The starting design is a nanobody directed at a KH domain-containing protein from the DPANN group.

Starting design: EVQLVESGGGLVQPGGSLRLSCAASGFPINLFSMSWVRQAPGKGLEWIGRIGVSGVTDYNPSLQSLVTISRDNSKNTLYLQMNSLRAEDTATYYCARKRFFLRAGYDYWGQGTTVTVSS

Target, possibly one domain of the full protein: MKYDINLIQQINIFEKVTRTNVKECFFFKEKLTFMVEQGMLEKSLGNNKSHLHKLEKMLQNSFKIIEFSDDLQQFIKNLIAPLRVVSIVEEDGIITIKGPDVKTKGLMIGSKAKNLRETEEIVQKYFSNLKEIKIV

Predicted complex (target, then binder):
Amino acid sequence: MKYDINLIQQINIFEKVTRTNVKECFFFKEKLTFMVEQGMLEKSLGNNKSHLHKLEKMLQNSFKIIEFSDDLQQFIKNLIAPLRVVSIVEEDGIITIKGPDVKTKGLMIGSKAKNLRETEEIVQKYFSNLKEIKIV
Amino acid sequence: EVQLVESGGGLVQPGGSLRLSCAASGFPINLFSMSWVRQAPGKGLEWIGRIGVSGVTDYNPSLQSLVTISRDNSKNTLYLQMNSLRAEDTATYYCARKRFFLRAGYDYWGQGTTVTVSS
């Protein structure tokens, strides 16, 4: 698999500024997404979000920082933040997310379900038992 | 053409120290996150730690007092320093290159080098 040197340089910047390792780096809904280990989000943001503000000046892409979670529902919440959910329930490998309104559900699903399928693909990399995510 | 070759394993007495090397070819080692992983006989893989693109290190909490990961970019080589070795540290030690960009896991592994801690 080929890596873009420019994106690798952004990982370097992130790690130097935050003093945390990047567990995973990927694009999600066209945002460069840095995933840090469970427990590392606050360190990555820094005191009074000082690291976040510095990264905002230094990185070439709009970006997002998320925290890994070994709990499926929490990982999904982290991944789709800041979109608000009413509930997330799992049954037999099917996740059902209840959204608060039509607009928010639309953003979760995206055009031709693009955002929803992208969300499923990322979550399945870490939770192989996931069959499907439904938005209600 | 990417290769990772571990070396430096062998027999060591309890309480001893050992430095393992991982020589990388086909890519600059400082452009990737690199990990050390071990497998004791009859056990699963155990993650030891990593050195990120920037040089920031992160360790398995159960091992962090015993190990140090470093690299020498001019030699394109990753190192694992192990101290105060115990019989339970007997394992095959692997280095691995982290995959990014929706590609979880590691895309290249070395062949491993075996460390035996025995009196």

All structures and outcomes here are computational predictions, and none was measured in an experiment. Numbering is sequential along each chain, without an antibody scheme, and residues are the nanobody's unless marked as the target's.

In CDR1, Leu31 rests on target Ile8 and Phe32 on target Tyr3. In CDR2, Val53 and Ser54 meet the helix bearing target Glu15, Val56 lies on the following loop, and Arg50 forms a salt bridge with target Glu37. CDR3 places Lys98, Phe100, Phe101 and Leu102 along the strand around target Cys25.

What does Gly52→Lys in CDR2 do?

Result: The variant ranks worse than the start. Gly52 only grazes target Glu15 and Asn21, and with lysine the nanobody cannot be placed reliably. There is probably too little room for a long side chain.

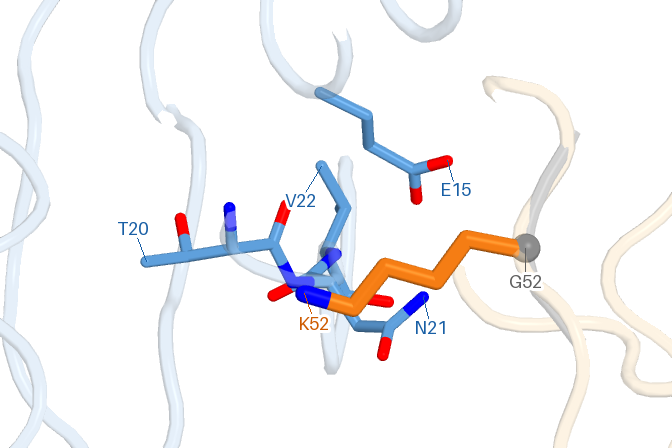
Gly52→Lys is overlaid on the earlier pose near target Glu15 and Asn21, with the old residue gray, the new one orange and target residues blue. Only one of the repeated predictions is pictured each time, with dashes for its possible hydrogen bonds; the discussion ignores those that don't recur across predictions.

How does Val56→Tyr in CDR2 fare?

Result: Predicted affinity falls. Valine lies against target Arg19 and makes a backbone hydrogen bond to target Asn21, whereas tyrosine leaves the binding arrangement uncertain. Its ring may be too bulky for this loop.

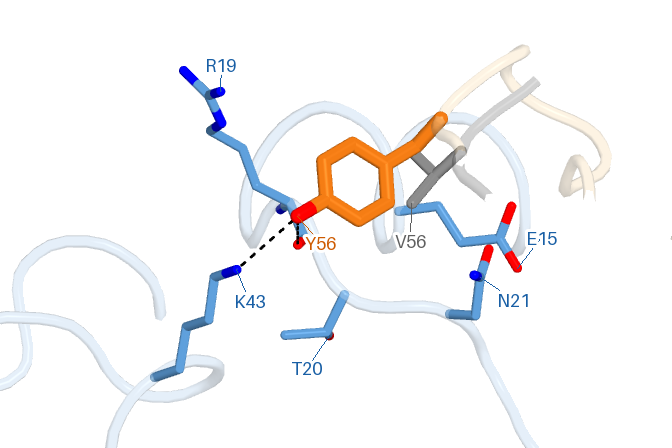
Val56→Tyr is shown with target Glu15, Arg19, Asn21 and Lys43.

What about Val56→Ile?

Result: It ranks better and becomes the best design so far. Isoleucine keeps valine's contacts and also reaches target Glu15. Its extra carbon plausibly covers more of the nonpolar stems of the target's charged side chains.

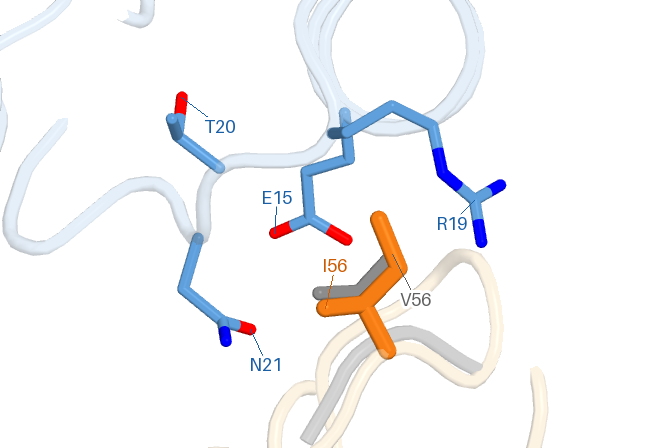
Val56→Ile is shown with target Glu15, Arg19, Thr20 and Asn21.

How does Phe100→His in CDR3 compare with the best design so far?

Result: It is predicted to bind worse. Phenylalanine sits among target Ile11, Val22, Glu24 and Cys25, while histidine rests only on target Ile8. Phe101 also loses its backbone hydrogen bond with target Cys25, and Ala104 leaves target Tyr126. A smaller, more polar ring seems less able to seat the loop.

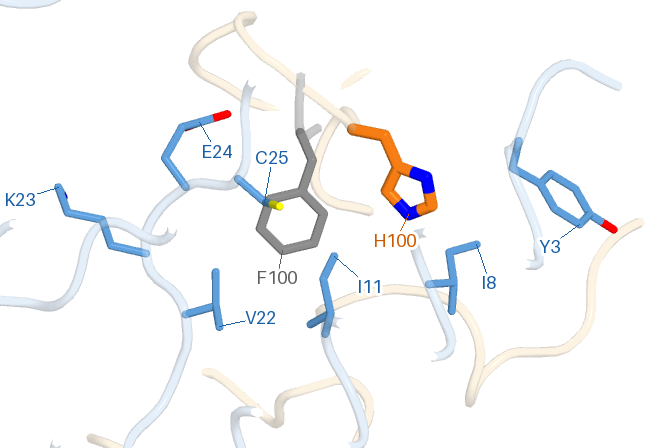
Phe100→His is shown with target Ile8, Ile11, Val22, Glu24 and Cys25.

What follows from Val53→Ile in CDR2?

Result: Predicted affinity rises, and the substitution is kept. Isoleucine retains the contacts with target Ile11 and Asn12 and the backbone hydrogen bond to target Glu15, while adding target Ile8. Phe101 also gains contact with target Phe26. Fuller hydrophobic packing on the helix is a likely reason.

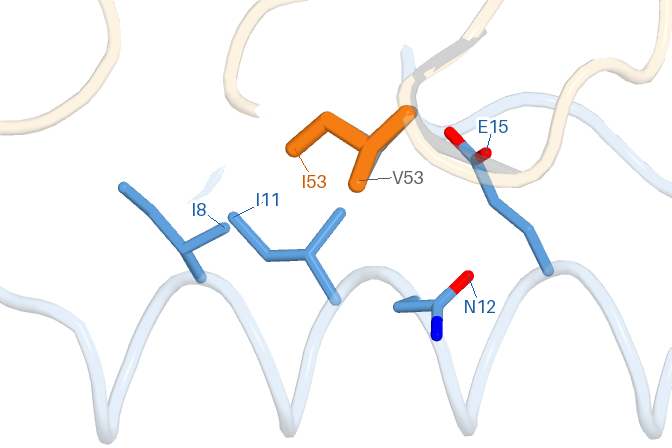
Val53→Ile is shown with target Ile8, Ile11, Asn12 and Glu15.

Where does Arg50→Asn in CDR2 rank?

Result: It is inferior by the score. Asparagine hydrogen-bonds to target Asn21, which arginine lay against, but gives up the salt bridge to target Glu37. Although Asp58 gains a hydrogen bond to the backbone of target Asn21, Leu31, Ile53 and Ile56 all lose some packing. The new bonds apparently cannot replace the charge pair.

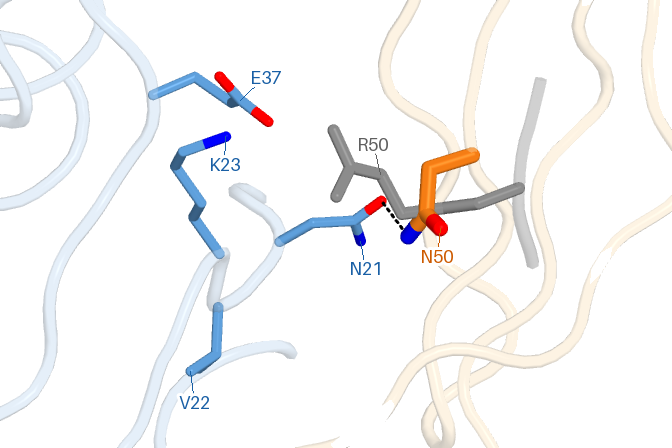
Arg50→Asn is shown with target Asn21 and Glu37.

What is the effect of Asp107→Glu in CDR3?

Result: The variant ranks far worse. Neither residue holds a steady contact with the target. Phe100 and Phe101 lose their packing on target Cys25 and Asp58 on target Asn21, while Leu102 gains target Phe26 and Ile122. The longer side chain may alter the loop's shape, but no direct contact explains so large a drop.

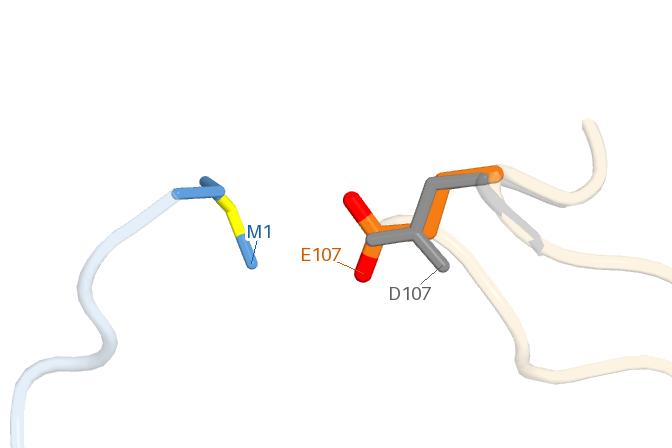
Asp107→Glu is shown with target Met1.

How does Phe32→Tyr/Ile56→Glu, spanning CDR1 and CDR2, fare?

Result: Predicted affinity falls steeply. Phe32 had rested on target Tyr3, and Ile56 on target Glu15 and Arg19, but the variant yields no dependable complex. A carboxylate beside target Glu15 could be repelled, though this pair does not separate the two effects.

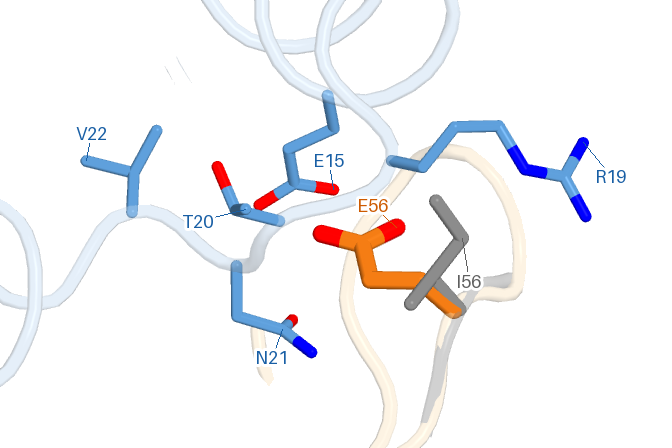
Ile56→Glu is overlaid on the earlier pose near target Glu15, Arg19 and Asn21.

What happens with Ser54→Ala/Arg103→Gly, in CDR2 and CDR3?

Result: The pair is superior by the score, and both are carried forward. Alanine loses serine's side-chain hydrogen bond to target Glu15 but keeps the backbone bond and the packing on target Glu15 and Lys16. Arg103 only brushed target Lys125, whereas glycine's backbone hydrogen-bonds to target Glu24 and Tyr126. Elsewhere Leu31 and Ile56 gain contacts, and Phe100 and Phe101 lose some. Either substitution could account for the gain.

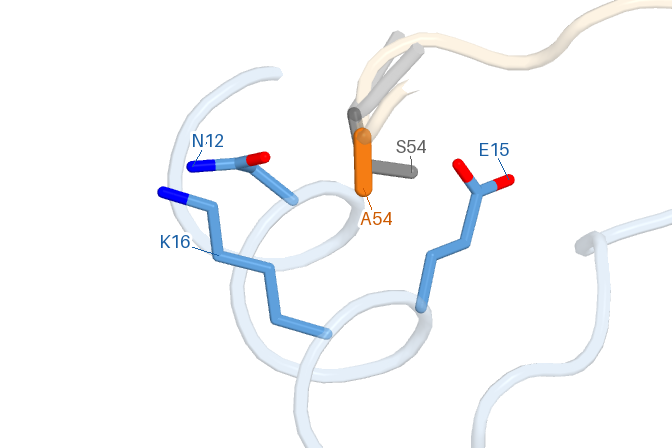
Ser54→Ala is shown with target Asn12, Glu15 and Lys16.

How does Ile56→Leu/Gly103→Ile compare?

Result: It is predicted to bind better and becomes the best design so far. Leu56 stays against target Glu15, Arg19 and Thr20, keeping the backbone bond to target Asn21 but not the packing there. Ile103 trades glycine's hydrogen bonds for a place against target Phe26, Ile122, Lys125 and Tyr126, and Phe100 regains target Glu24 and Cys25. More buried nonpolar surface may help, but the credit belongs to the pair.

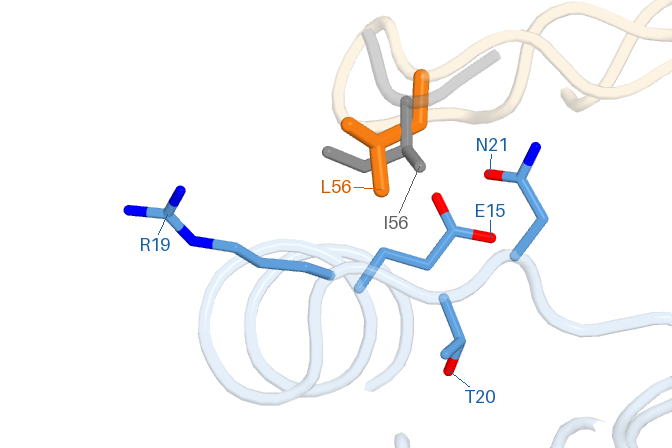
Ile56→Leu is shown with target Glu15, Arg19, Thr20 and Asn21.

What does Ile53→Leu/Leu56→Val do in CDR2?

Result: It ranks far worse. Position 53 slips off target Ile8 and Ile11, lying against target Asn12 and Glu15. The shorter Val56 packs against target Arg19 and Asn21 but no longer reaches target Glu15 or Thr20. Leu31 and Ala104 lose contacts too, suggesting a generally looser fit.

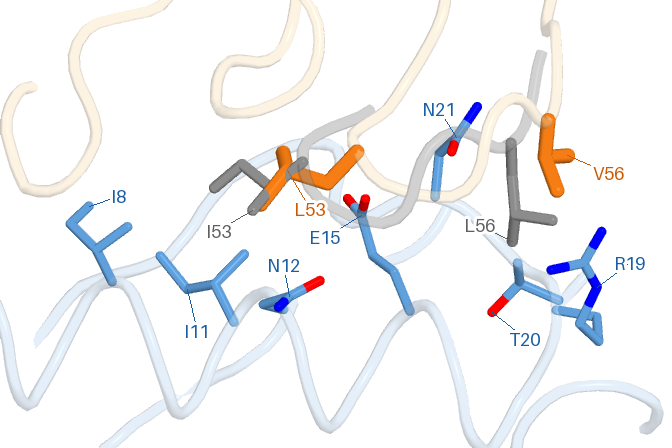
Ile53→Leu/Leu56→Val is shown with target Ile8, Ile11, Glu15 and Arg19.

What comes of Ala54→Asn/Phe101→Trp, in CDR2 and CDR3?

Result: Predicted affinity falls sharply. Asparagine makes the same contacts as alanine. Tryptophan keeps target Leu7 and Phe27 and the backbone bond with target Cys25, but loses phenylalanine's packing on target Ile11, Cys25 and Leu32. The larger ring may fit this hydrophobic pocket poorly, although a cost from Asn54 cannot be excluded.

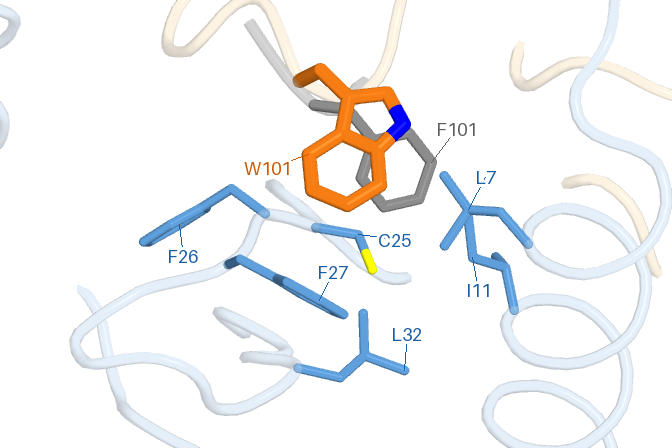
Phe101→Trp is shown with target Leu7, Ile11, Cys25, Phe27 and Leu32.

How does Ile53→Leu fare alone?

Result: It ranks worse. Leucine loses target Ile8 while keeping isoleucine's other contacts, and Arg50 comes close to the similarly charged target Lys23. Isoleucine's branching seems to suit the helix better. The steeper fall when Val56 was included suggests that shortening position 56 has its own cost.

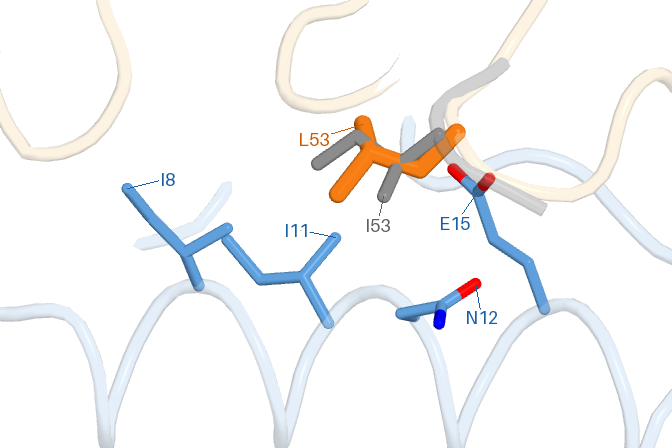
Ile53→Leu is shown with target Ile8, Ile11, Asn12 and Glu15.

Where does Phe32→Tyr/Ile103→Arg, in CDR1 and CDR3, rank?

Result: It ranks about the same and is not adopted. Tyrosine rests on target Tyr3 as phenylalanine did. Arginine leaves isoleucine's patch and merely skims target Glu24, while Ala54, Leu56 and Arg99 gain contacts. Either these gains compensate, or Ile103 contributes less than its packing suggests.

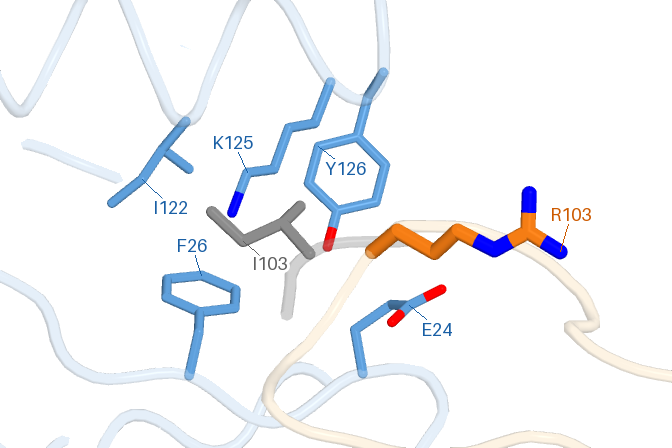
Ile103→Arg is shown with target Glu24, Phe26, Ile122, Lys125 and Tyr126.

What is the effect of Phe100→Tyr in CDR3?

Result: The variant is predicted to bind worse. Tyrosine keeps target Ile11, Glu24 and Cys25 and gains a backbone hydrogen bond to target Tyr3, but loses target Val22. As with histidine, added polarity seems to suit this site poorly.

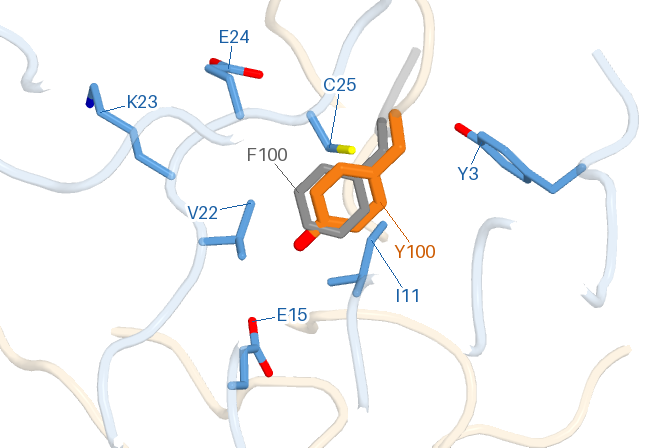
Phe100→Tyr is shown with target Tyr3, Ile11, Val22, Glu24 and Cys25.

What about Arg50→Ser in CDR2?

Result: It is inferior by the score. Arginine lay against target Asn21 and paired with target Glu37, whereas serine makes no lasting contact. Among other shifts, Lys98 loses its salt bridge with target Glu24. Both replacements at position 50 point to a preference for a long, positive side chain.

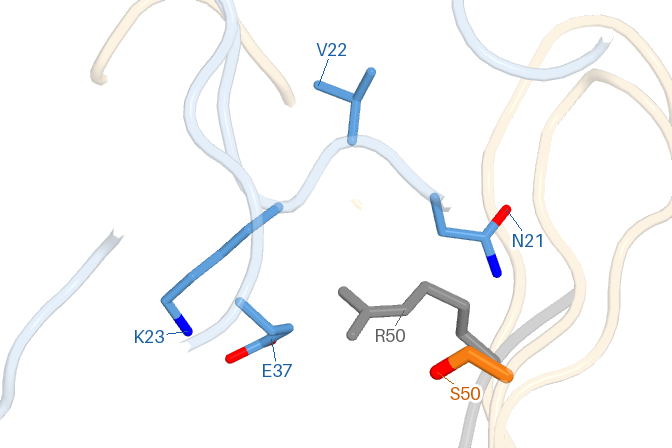
Arg50→Ser is shown with target Asn21, Lys23 and Glu37.

How does Leu102→Ile in CDR3 compare?

Result: Predicted affinity is essentially unchanged, and leucine stays. Both side chains only graze target Glu24, so their branching probably matters little.

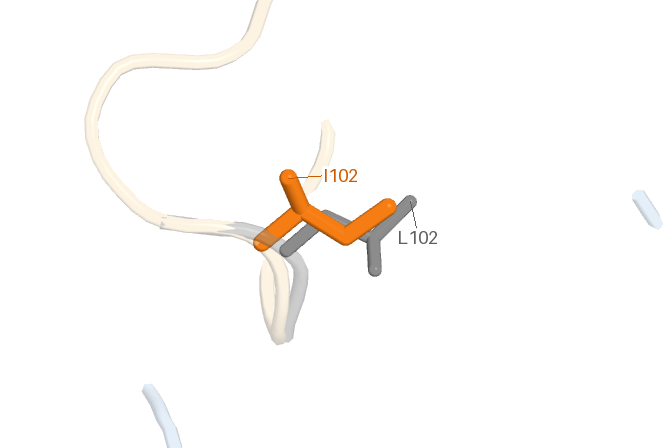
Leu102→Ile is shown with no target residue near enough to draw.

What happens with Leu102→Tyr?

Result: It ranks about level and is not carried forward. Leucine's faint touch on target Glu24 gives way to no steady contact, suggesting that this side chain lies largely outside the interface in this design.

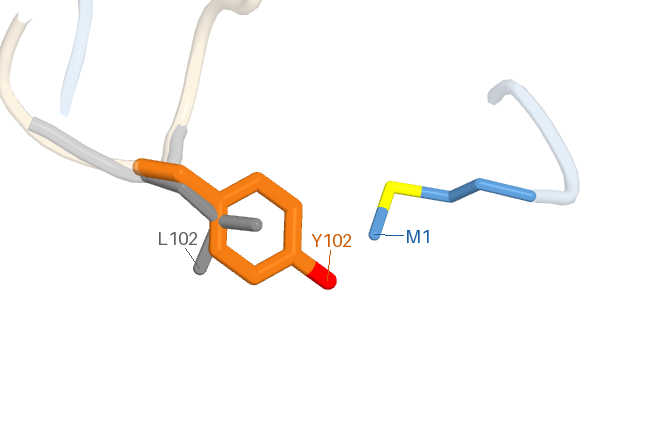
Leu102→Tyr is shown with target Met1.

The best design overall carries Val53→Ile/Ser54→Ala/Val56→Leu/Arg103→Ile. It ranks far better than the start, and its interface is predicted with confidence.

Final design: EVQLVESGGGLVQPGGSLRLSCAASGFPINLFSMSWVRQAPGKGLEWIGRIGIAGLTDYNPSLQSLVTISRDNSKNTLYLQMNSLRAEDTATYYCARKRFFLIAGYDYWGQGTTVTVSS

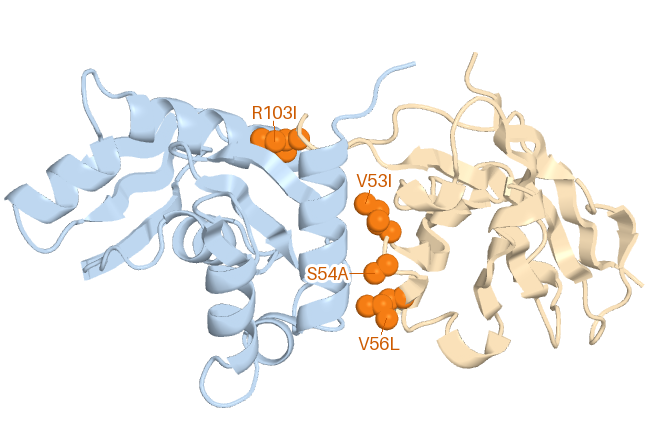
The final complex has the target in pale blue and the nanobody in pale orange, with side chains that differ from the start as orange spheres.

The predictions favor closely fitted hydrophobic side chains flanked by charge pairs. In CDR3, Phe100 and Phe101 cover the surface between target Ile11 and Cys25, and the Phe101 backbone pairs with the target strand. In CDR2, position 53 does best with isoleucine reaching target Ile8, and position 56 with leucine or isoleucine across target Glu15 and Arg19. Arg50 pairs with target Glu37, and Lys98, never varied, with target Glu24, while CDR1 gathers around target Tyr3.

Alanine at 54 and isoleucine at 103 suit the modelled interface, though neither was tested alone. Position 102 tolerates leucine, isoleucine or tyrosine, and position 32 appears to accept phenylalanine or tyrosine.

The predictions argue against lysine at 52, leucine at 53, tyrosine at 56, polar rings at 100, short neutral residues at 50, and glutamate at 107 despite its lack of steady target contact. Glutamate at 56 and tryptophan at 101 also look unfavorable, though that evidence comes only from paired substitutions.